Designing a minibinder against ribosomal protein eL18

How can a small protein grip a surface that mixes charged side chains with exposed backbone? This site on large ribosomal subunit protein eL18 presents several glutamates, some lysines and a few small side chains. Its polar groups are already well served by water, so a binder has to make up for the water it displaces.

Target sequence: MVKKVIKTNPNLIELINKLYEQSRSEDAAIWKDVAERLSRSNRRTAEVNLSDIARHAEAGETILVPGKVLSNGDLTEKVDVVALKFSAKAQEKIESAGGECISIDEIIESNPKGSNIRIME

Starting minibinder, 83 residues: QYTLNDVRRAIRERRRRHRDVLTREHRRRAQRAQLAIYKQLGFIPPDFDDDVDIMNVRITERQYRRARRLALRALRREIRRAQ

Backbone model:
Amino acid sequence: MVKKVIKTNPNLIELINKLYEQSRSEDAAIWKDVAERLSRSNRRTAEVNLSDIARHAEAGETILVPGKVLSNGDLTEKVDVVALKFSAKAQEKIESAGGECISIDEIIESNPKGSNIRIME
Amino acid sequence: QYTLNDVRRAIRERRRRHRDVLTREHRRRAQRAQLAIYKQLGFIPPDFDDDVDIMNVRITERQYRRARRLALRALRREIRRAQ
Repeated sequence: MVKKVIKTNPNLIELINKLYEQSRSEDAAIWKDVAERLSRSNRRTAEVNLSDIARHAEAGETILVPGKVLSNGDLTEKVDVVALKFSAKAQEKIESAGGECISIDEIIESNPKGSNIRIME
Repeated sequence: QYTLNDVRRAIRERRRRHRDVLTREHRRRAQRAQLAIYKQLGFIPPDFDDDVDIMNVRITERQYRRARRLALRALRREIRRAQ
């Protein structure tokens, strides 16, 4: 059966289409992977806490959450995080640790090939 | 159309230029000042919980310029303290 995007948010639909286009133009499979995850999660958007990020992030990696970053846990090391959404406390903790909170629109422009990005959900 | 994420992006370059002098506590104070500015200007409620997605709050161009100016002022204050 052909997969149908059933999201009602036109901004999300536009982002998903941009990710598919970026995957083709840059020959970067990661953007297709992100687009598929954003298309699939109609039941539940990914929600990842900082404690999970701190446990899994390796040096030099940027963490991409195809959903929302929540604020449970602490960061002792800086980490750059890409997501659709950040809670206010999560944003404070990431930035206090020296990392950056990055939107998905931003990361496809600044890192077109998707180098050193790890998807977490 | 602008969001609060546009304010954060606008000050990122200034913050990055001083990353070697800004400590964790200075960065925390600057971020807390930004939240206080957003509450003062009415972009987020004063008693908000952590579920608020502050990056995607929509604001007008006038609100963006005001928030950016105040946020940059707060960041410059912390940079000065760190030096």

All structures and outcomes here are computed predictions, and none comes from an assay. The binder meets the target with two helices and a loop. Each mutant alters the binder and is compared with the template, meaning the best design so far.

1. What happens with R8H? In the binder's first helix, R8 forms a salt bridge with target E106 and rests against target C101, hydrogen bonding to its backbone. The mutant ranks worse. Histidine keeps the backbone bond and adds hydrogen bonds to target Q91 and E95, but the E106 bridge is gone, as is one between binder R15 and target E100. The new bonds probably cannot repay the lost charge pairs.

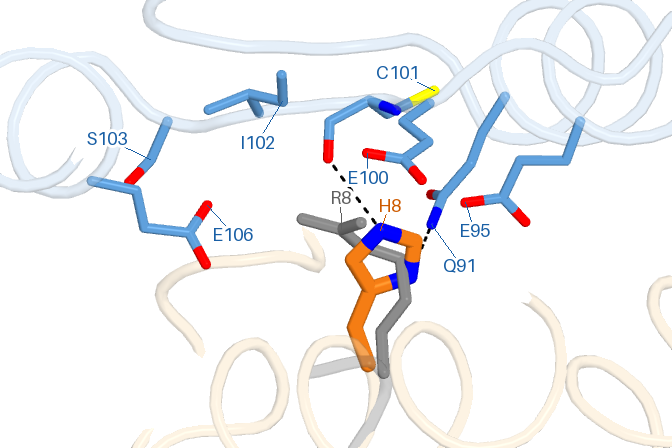
R8H, with the old side chain gray, the new one orange and target residues, including Q91, E95, C101 and E106, blue. Throughout, dashed lines are the polar contacts of just the one model drawn; the text follows the consensus of the predictions, so the two can differ.

2. How does I54Y fare? The isoleucine lies in the binder's loop, against target A88. With tyrosine the design ranks worse, and the prediction settles on no reliable arrangement of the complex. The ring may be too bulky for this spot.

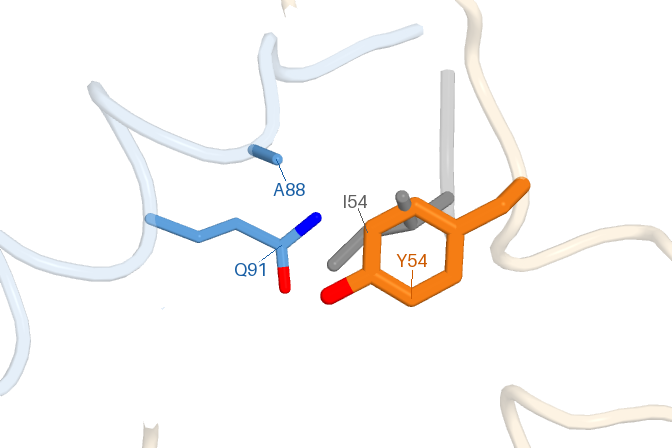
I54Y beside target A88 and Q91.

3. What does R8K do? It keeps a positive charge where the binder meets target C101 and E106. It ranks far worse, and the binder cannot be placed with confidence. Since histidine also falls short, the position seems to need arginine's reach and its broad guanidinium group, which can donate hydrogen bonds in several directions.

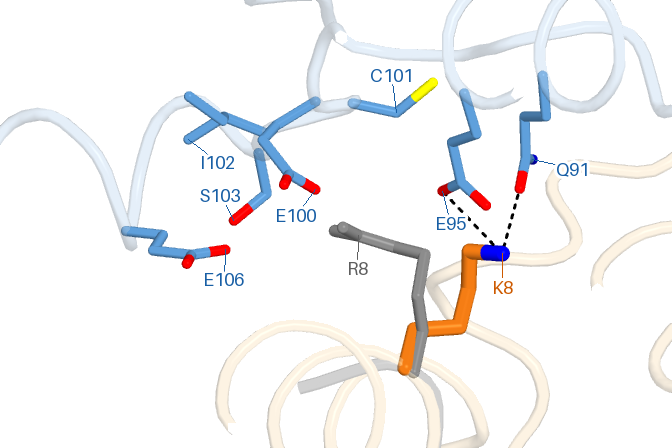
R8K among target residues including E100, C101 and E106.

4. And R8P? This puts a proline in place of the same partner of target C101 and E106. The result ranks far worse, with no dependable model of the complex. Proline cannot supply arginine's side-chain bonds, and it may also distort the first helix.

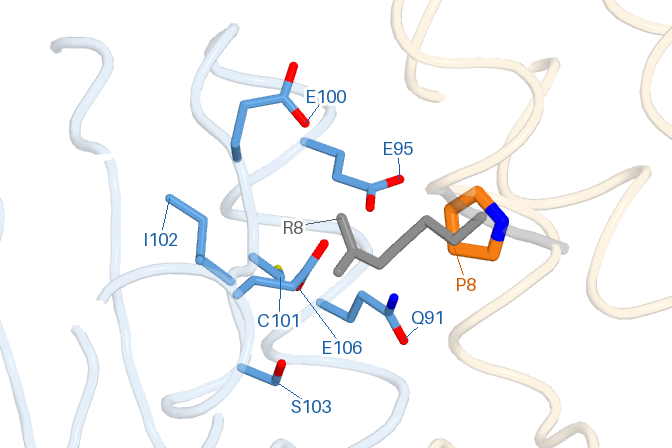
R8P laid onto the earlier design's pose, near target E100, C101 and E106.

5. Where does R15I land? R15, farther along the first helix, pairs with target E100. Isoleucine ranks worse and makes no lasting contact with the target. A short hydrocarbon branch has little to offer a carboxylate, so the missing salt bridge is the likely cost.

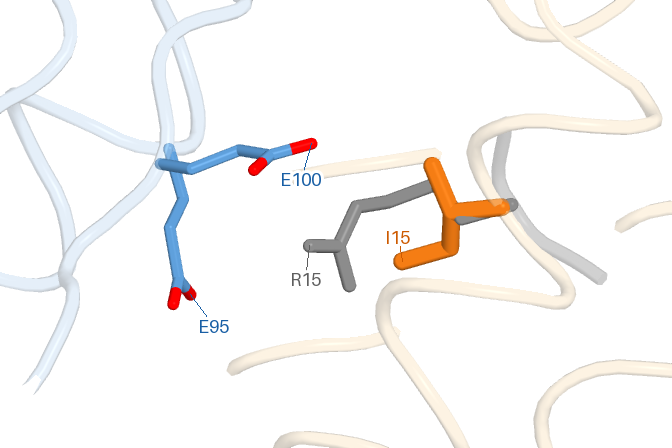
R15I with target E95 and E100.

6. What comes of R27W? In the second helix, R27 hydrogen bonds to the backbone of target E95 and S96 and lies against S96 and G98. This mutant ranks worse, and its placement is uncertain. Arginine is well suited to exposed carbonyl oxygens, and a rigid indole probably cannot reproduce those bonds.

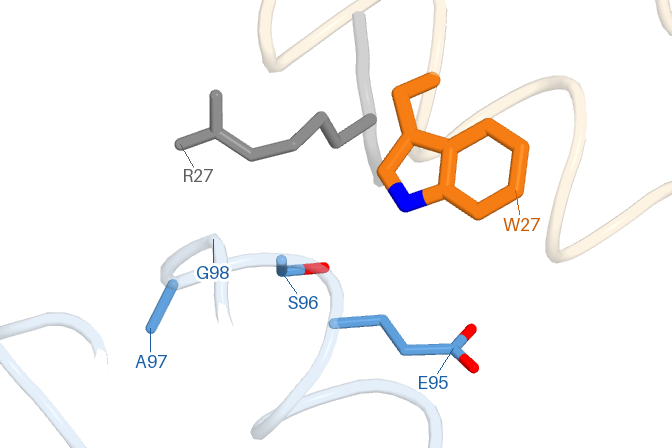
R27W beside target E95, S96, A97 and G98.

7. How does the design respond to R9N? R9, in the first helix, leans on target E106 and forms a salt bridge with it. The ranking is far worse, and no trustworthy binding geometry emerges. Asparagine is shorter and neutral, so it presumably gives up both the reach and the attraction to that glutamate.

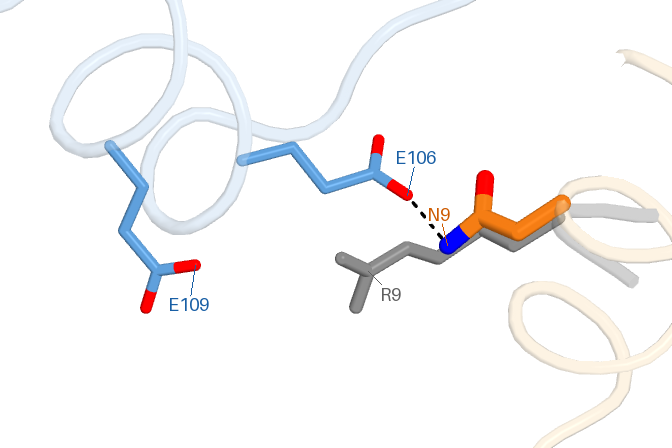
R9N with target E106 and E109.

8. What is the effect of N5E? This first-helix asparagine only grazes target S103 and E106. Glutamate ranks far worse and leaves the binder's position unresolved. A plausible cause is repulsion, because the new negative charge would sit near target E106, which binder R8, R9 and R12 all engage.

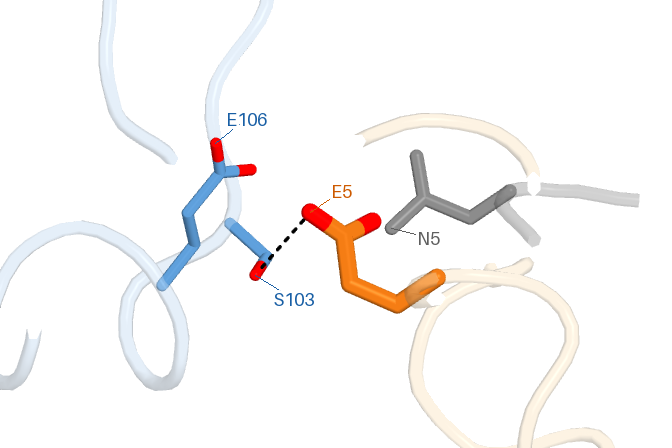
N5E near target S103 and E106.

9. What about I54R? The loop residue that touches target A88 now becomes long and charged. The mutant ranks far worse, without a convincing docked structure. Taken with tyrosine, this suggests that the position prefers a compact, nonpolar side chain. The starting design is still the template.

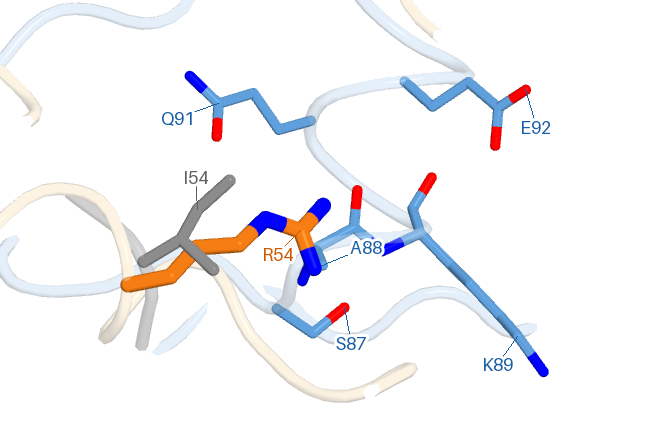
I54R laid onto the earlier design's pose, near target A88, K89, Q91 and E92.

10. How does Q34R compare? Q34 sits in the second helix and has no consistent partner on the target. The mutant ranks better and becomes the template. R34 forms a salt bridge with target E95 and a hydrogen bond with target Q91. The longer, charged side chain apparently spans a gap that glutamine leaves open.

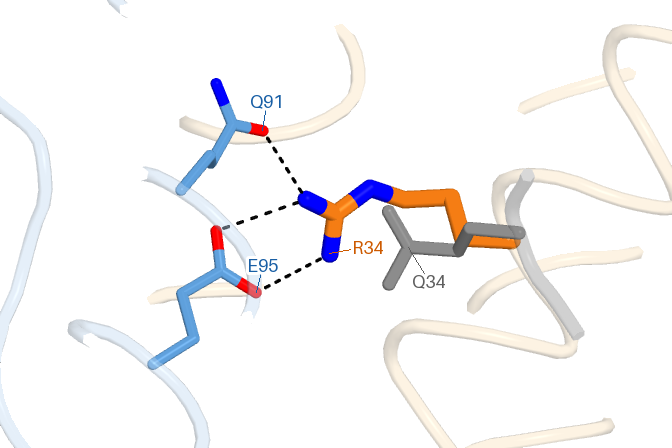
Q34R with target Q91 and E95.

11. What does F48L bring? The loop's F48 rests on target A88. The ranking is about the same, so the template keeps phenylalanine. Leucine also touches A88, while binder L35 gains contact with that alanine and binder D50 with target L70. An aromatic ring seems unnecessary here.

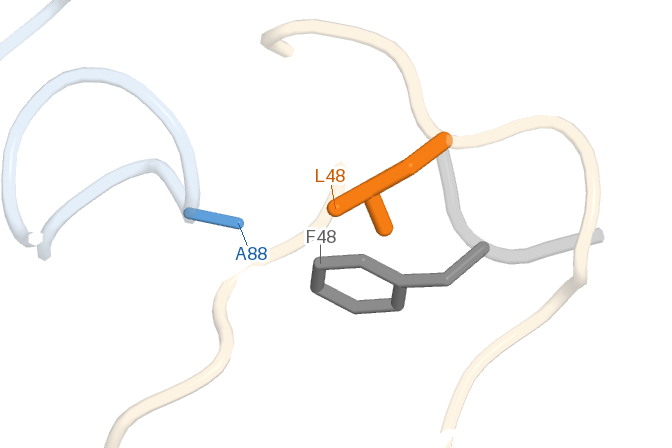
F48L beside target A88.

12. What follows from V52G? This loop valine just brushes target F86, S87 and A88. Glycine ranks far better and joins R34 in the template. Its backbone hydrogen bonds to that of target A88, and binder I54 gains a similar bond with target F86, although binder D50 loses hydrogen bonds to target S71 and S87. Removing the branched side chain probably lets the loop take a shape that brings the two backbones together.

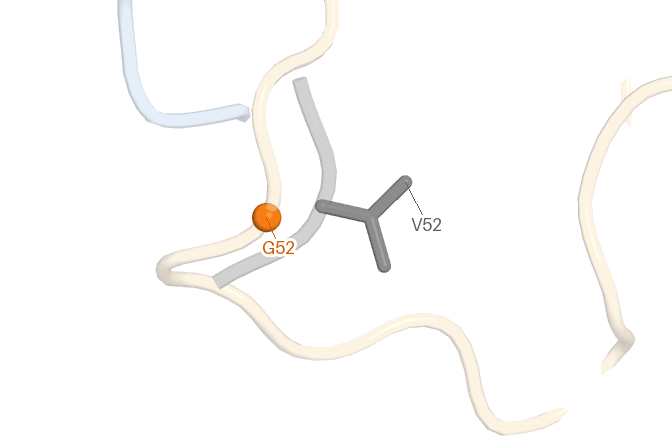
V52G, with no target residue close enough to be drawn.

13. How does D53E turn out? D53 lies against target K85, and the mutation lengthens this loop residue by one carbon while keeping its charge. The design ranks far worse. Glutamate still touches K85, but elsewhere binder R8 loses a salt bridge that it makes with target E100 in the template. The contacts do not clearly explain so large a drop.

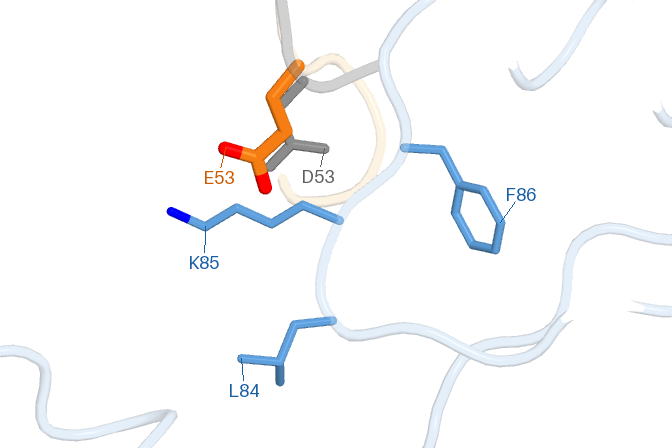
D53E with target L84, K85 and F86.

14. What happens with D6R? D6, in the first helix, has no regular contact with the target. Reversing its charge ranks far worse, and the modelled complex is unreliable. No direct contact accounts for this. One possibility is that aspartate steadies an arginine-rich helix, where another positive charge would add internal repulsion.

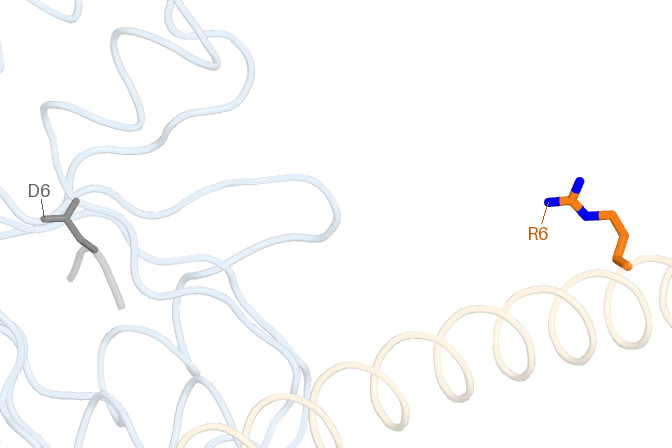
D6R laid onto the earlier design's pose, with no target residue near enough to show.

15. Where does I54V rank? In the current template, I54 touches target A88 and Q91 and shares a backbone hydrogen bond with target F86. Valine comes out about level, and isoleucine stays. All those contacts persist, consistent with a position that accepts either of these compact, branched hydrocarbons.

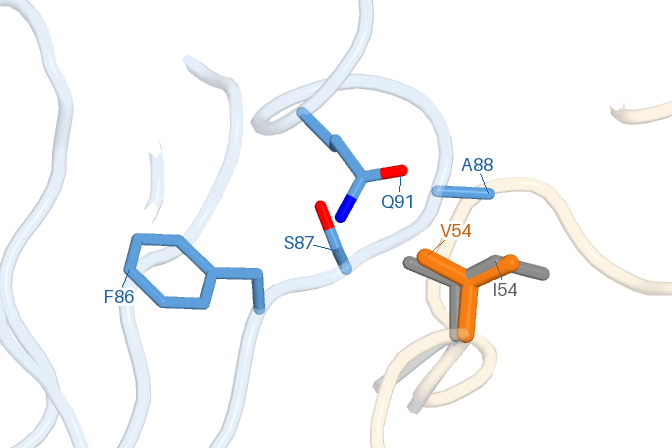
I54V among target F86, S87, A88 and Q91.

16. And I54P? The same contacts with target F86, A88 and Q91 are in play. Proline ranks far worse. It makes no stable contact, and the binder shifts. Binder R8 loses its bridges to target E100 and E106 and its packing against C101. Binder N5 now meets C101 and E106, while binder D6 comes close to the like charge of E106. Proline lacks an amide hydrogen and restricts the backbone, so it probably upsets the loop's fit.

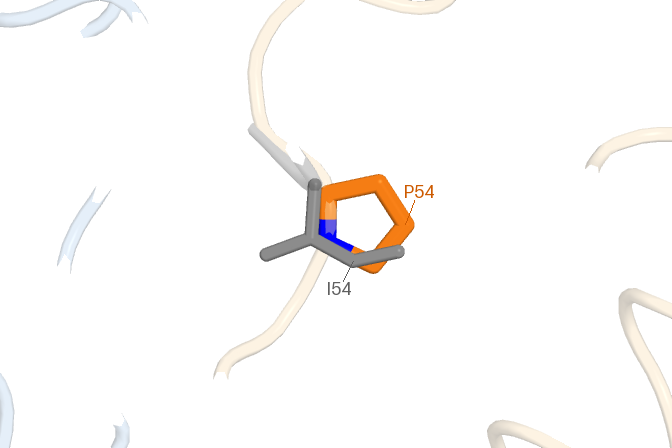
I54P with the old binder laid onto the new pose and no target residue close enough to be drawn.

17. What does Q31F do? Q31, in the second helix, lies against target E92 and E95. Phenylalanine ranks better and is carried into the template. The ring keeps both contacts and adds target Q91, plausibly covering the hydrocarbon stems of these polar side chains. Binder R27 gains packing against target E95, and binder M55 against target C101. Binder F48 leaves target A88, and the hydrogen bonds from binder R34 to target Q91 and binder I54 to target F86 disappear, so neither seems essential.

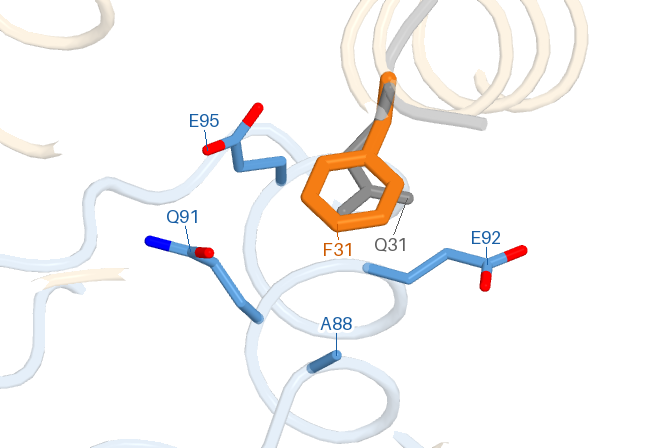
Q31F with target A88, Q91, E92 and E95.

18. How does D51F fare? The loop's D51 uses its backbone to hydrogen bond with target K68. The ranking is essentially unchanged, and the mutation is not kept. The bond survives, binder R34 regains its bond to target Q91, and binder I54 touches target A88 again. A contact made through the backbone may explain why such different side chains serve about equally.

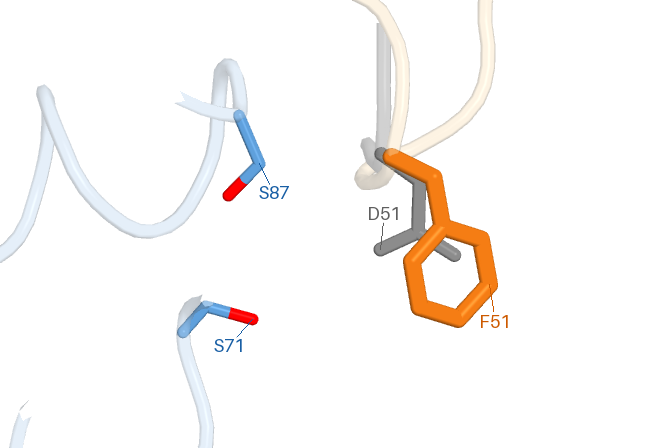
D51F near target S71 and S87.

19. What is the result of N56Y? N56, also in the loop, hydrogen bonds to the backbone of target L84. Tyrosine ranks far worse, with no well-defined placement of the binder. The small amide probably fits a close polar contact that a large ring cannot make.

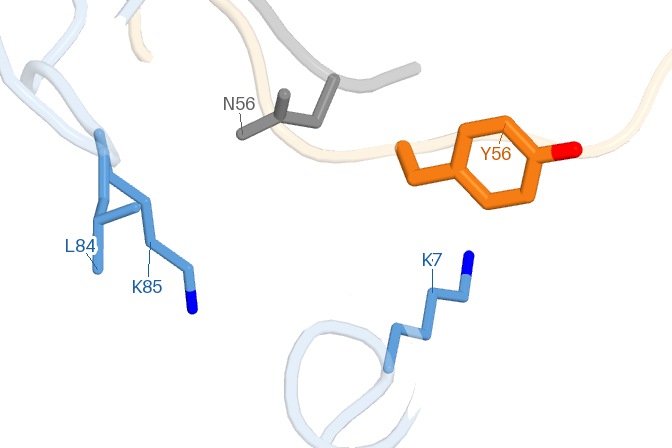
N56Y laid onto the earlier design's pose, near target K7, L84 and K85.

The best design overall is Q31F/Q34R/V52G. It ranks far better than the start, and its interface is predicted with confidence.

Final sequence: QYTLNDVRRAIRERRRRHRDVLTREHRRRAFRARLAIYKQLGFIPPDFDDDGDIMNVRITERQYRRARRLALRALRREIRRAQ

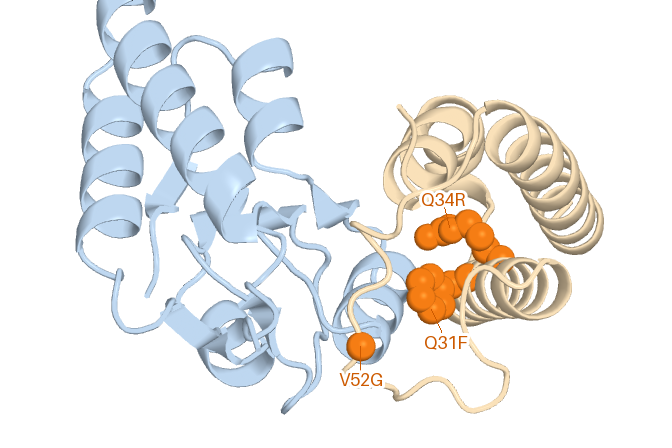
The whole final complex, with the target pale blue, the binder pale orange and the side chains that differ from the start as orange spheres.

What, then, does this target want from a binder? The predictions favor arginines placed to meet its glutamates and exposed backbone. In the first helix, binder R8, R9, R12 and R15 together engage target E95, E100, E106 and E109, and even lysine is no substitute at position 8. In the second helix, binder R24 and R27 bond to the target's backbone, R28 and R32 pair with target E92, and R34 pairs with target E95. Among them, phenylalanine is favored over glutamine at position 31, where it covers target Q91, E92 and E95. The roles of R12, R24, R28 and R32 rest on modelled contacts alone.

In the binder's loop, the predictions favor a close fit along target residues 84 to 89, with glycine at 52, aspartate at 53, isoleucine or valine at 54 and asparagine at 56. Position 48 tolerates leucine, and position 51 phenylalanine.

They weigh against replacing binder R8, R9, R15 or R27, putting glutamate at position 5 near target E106, introducing proline at 8 or 54, and enlarging the side chains at 53, 54 or 56. Positive charge improves predicted binding only when it is well placed: arginine ranks better at position 34, but far worse at 6 and 54.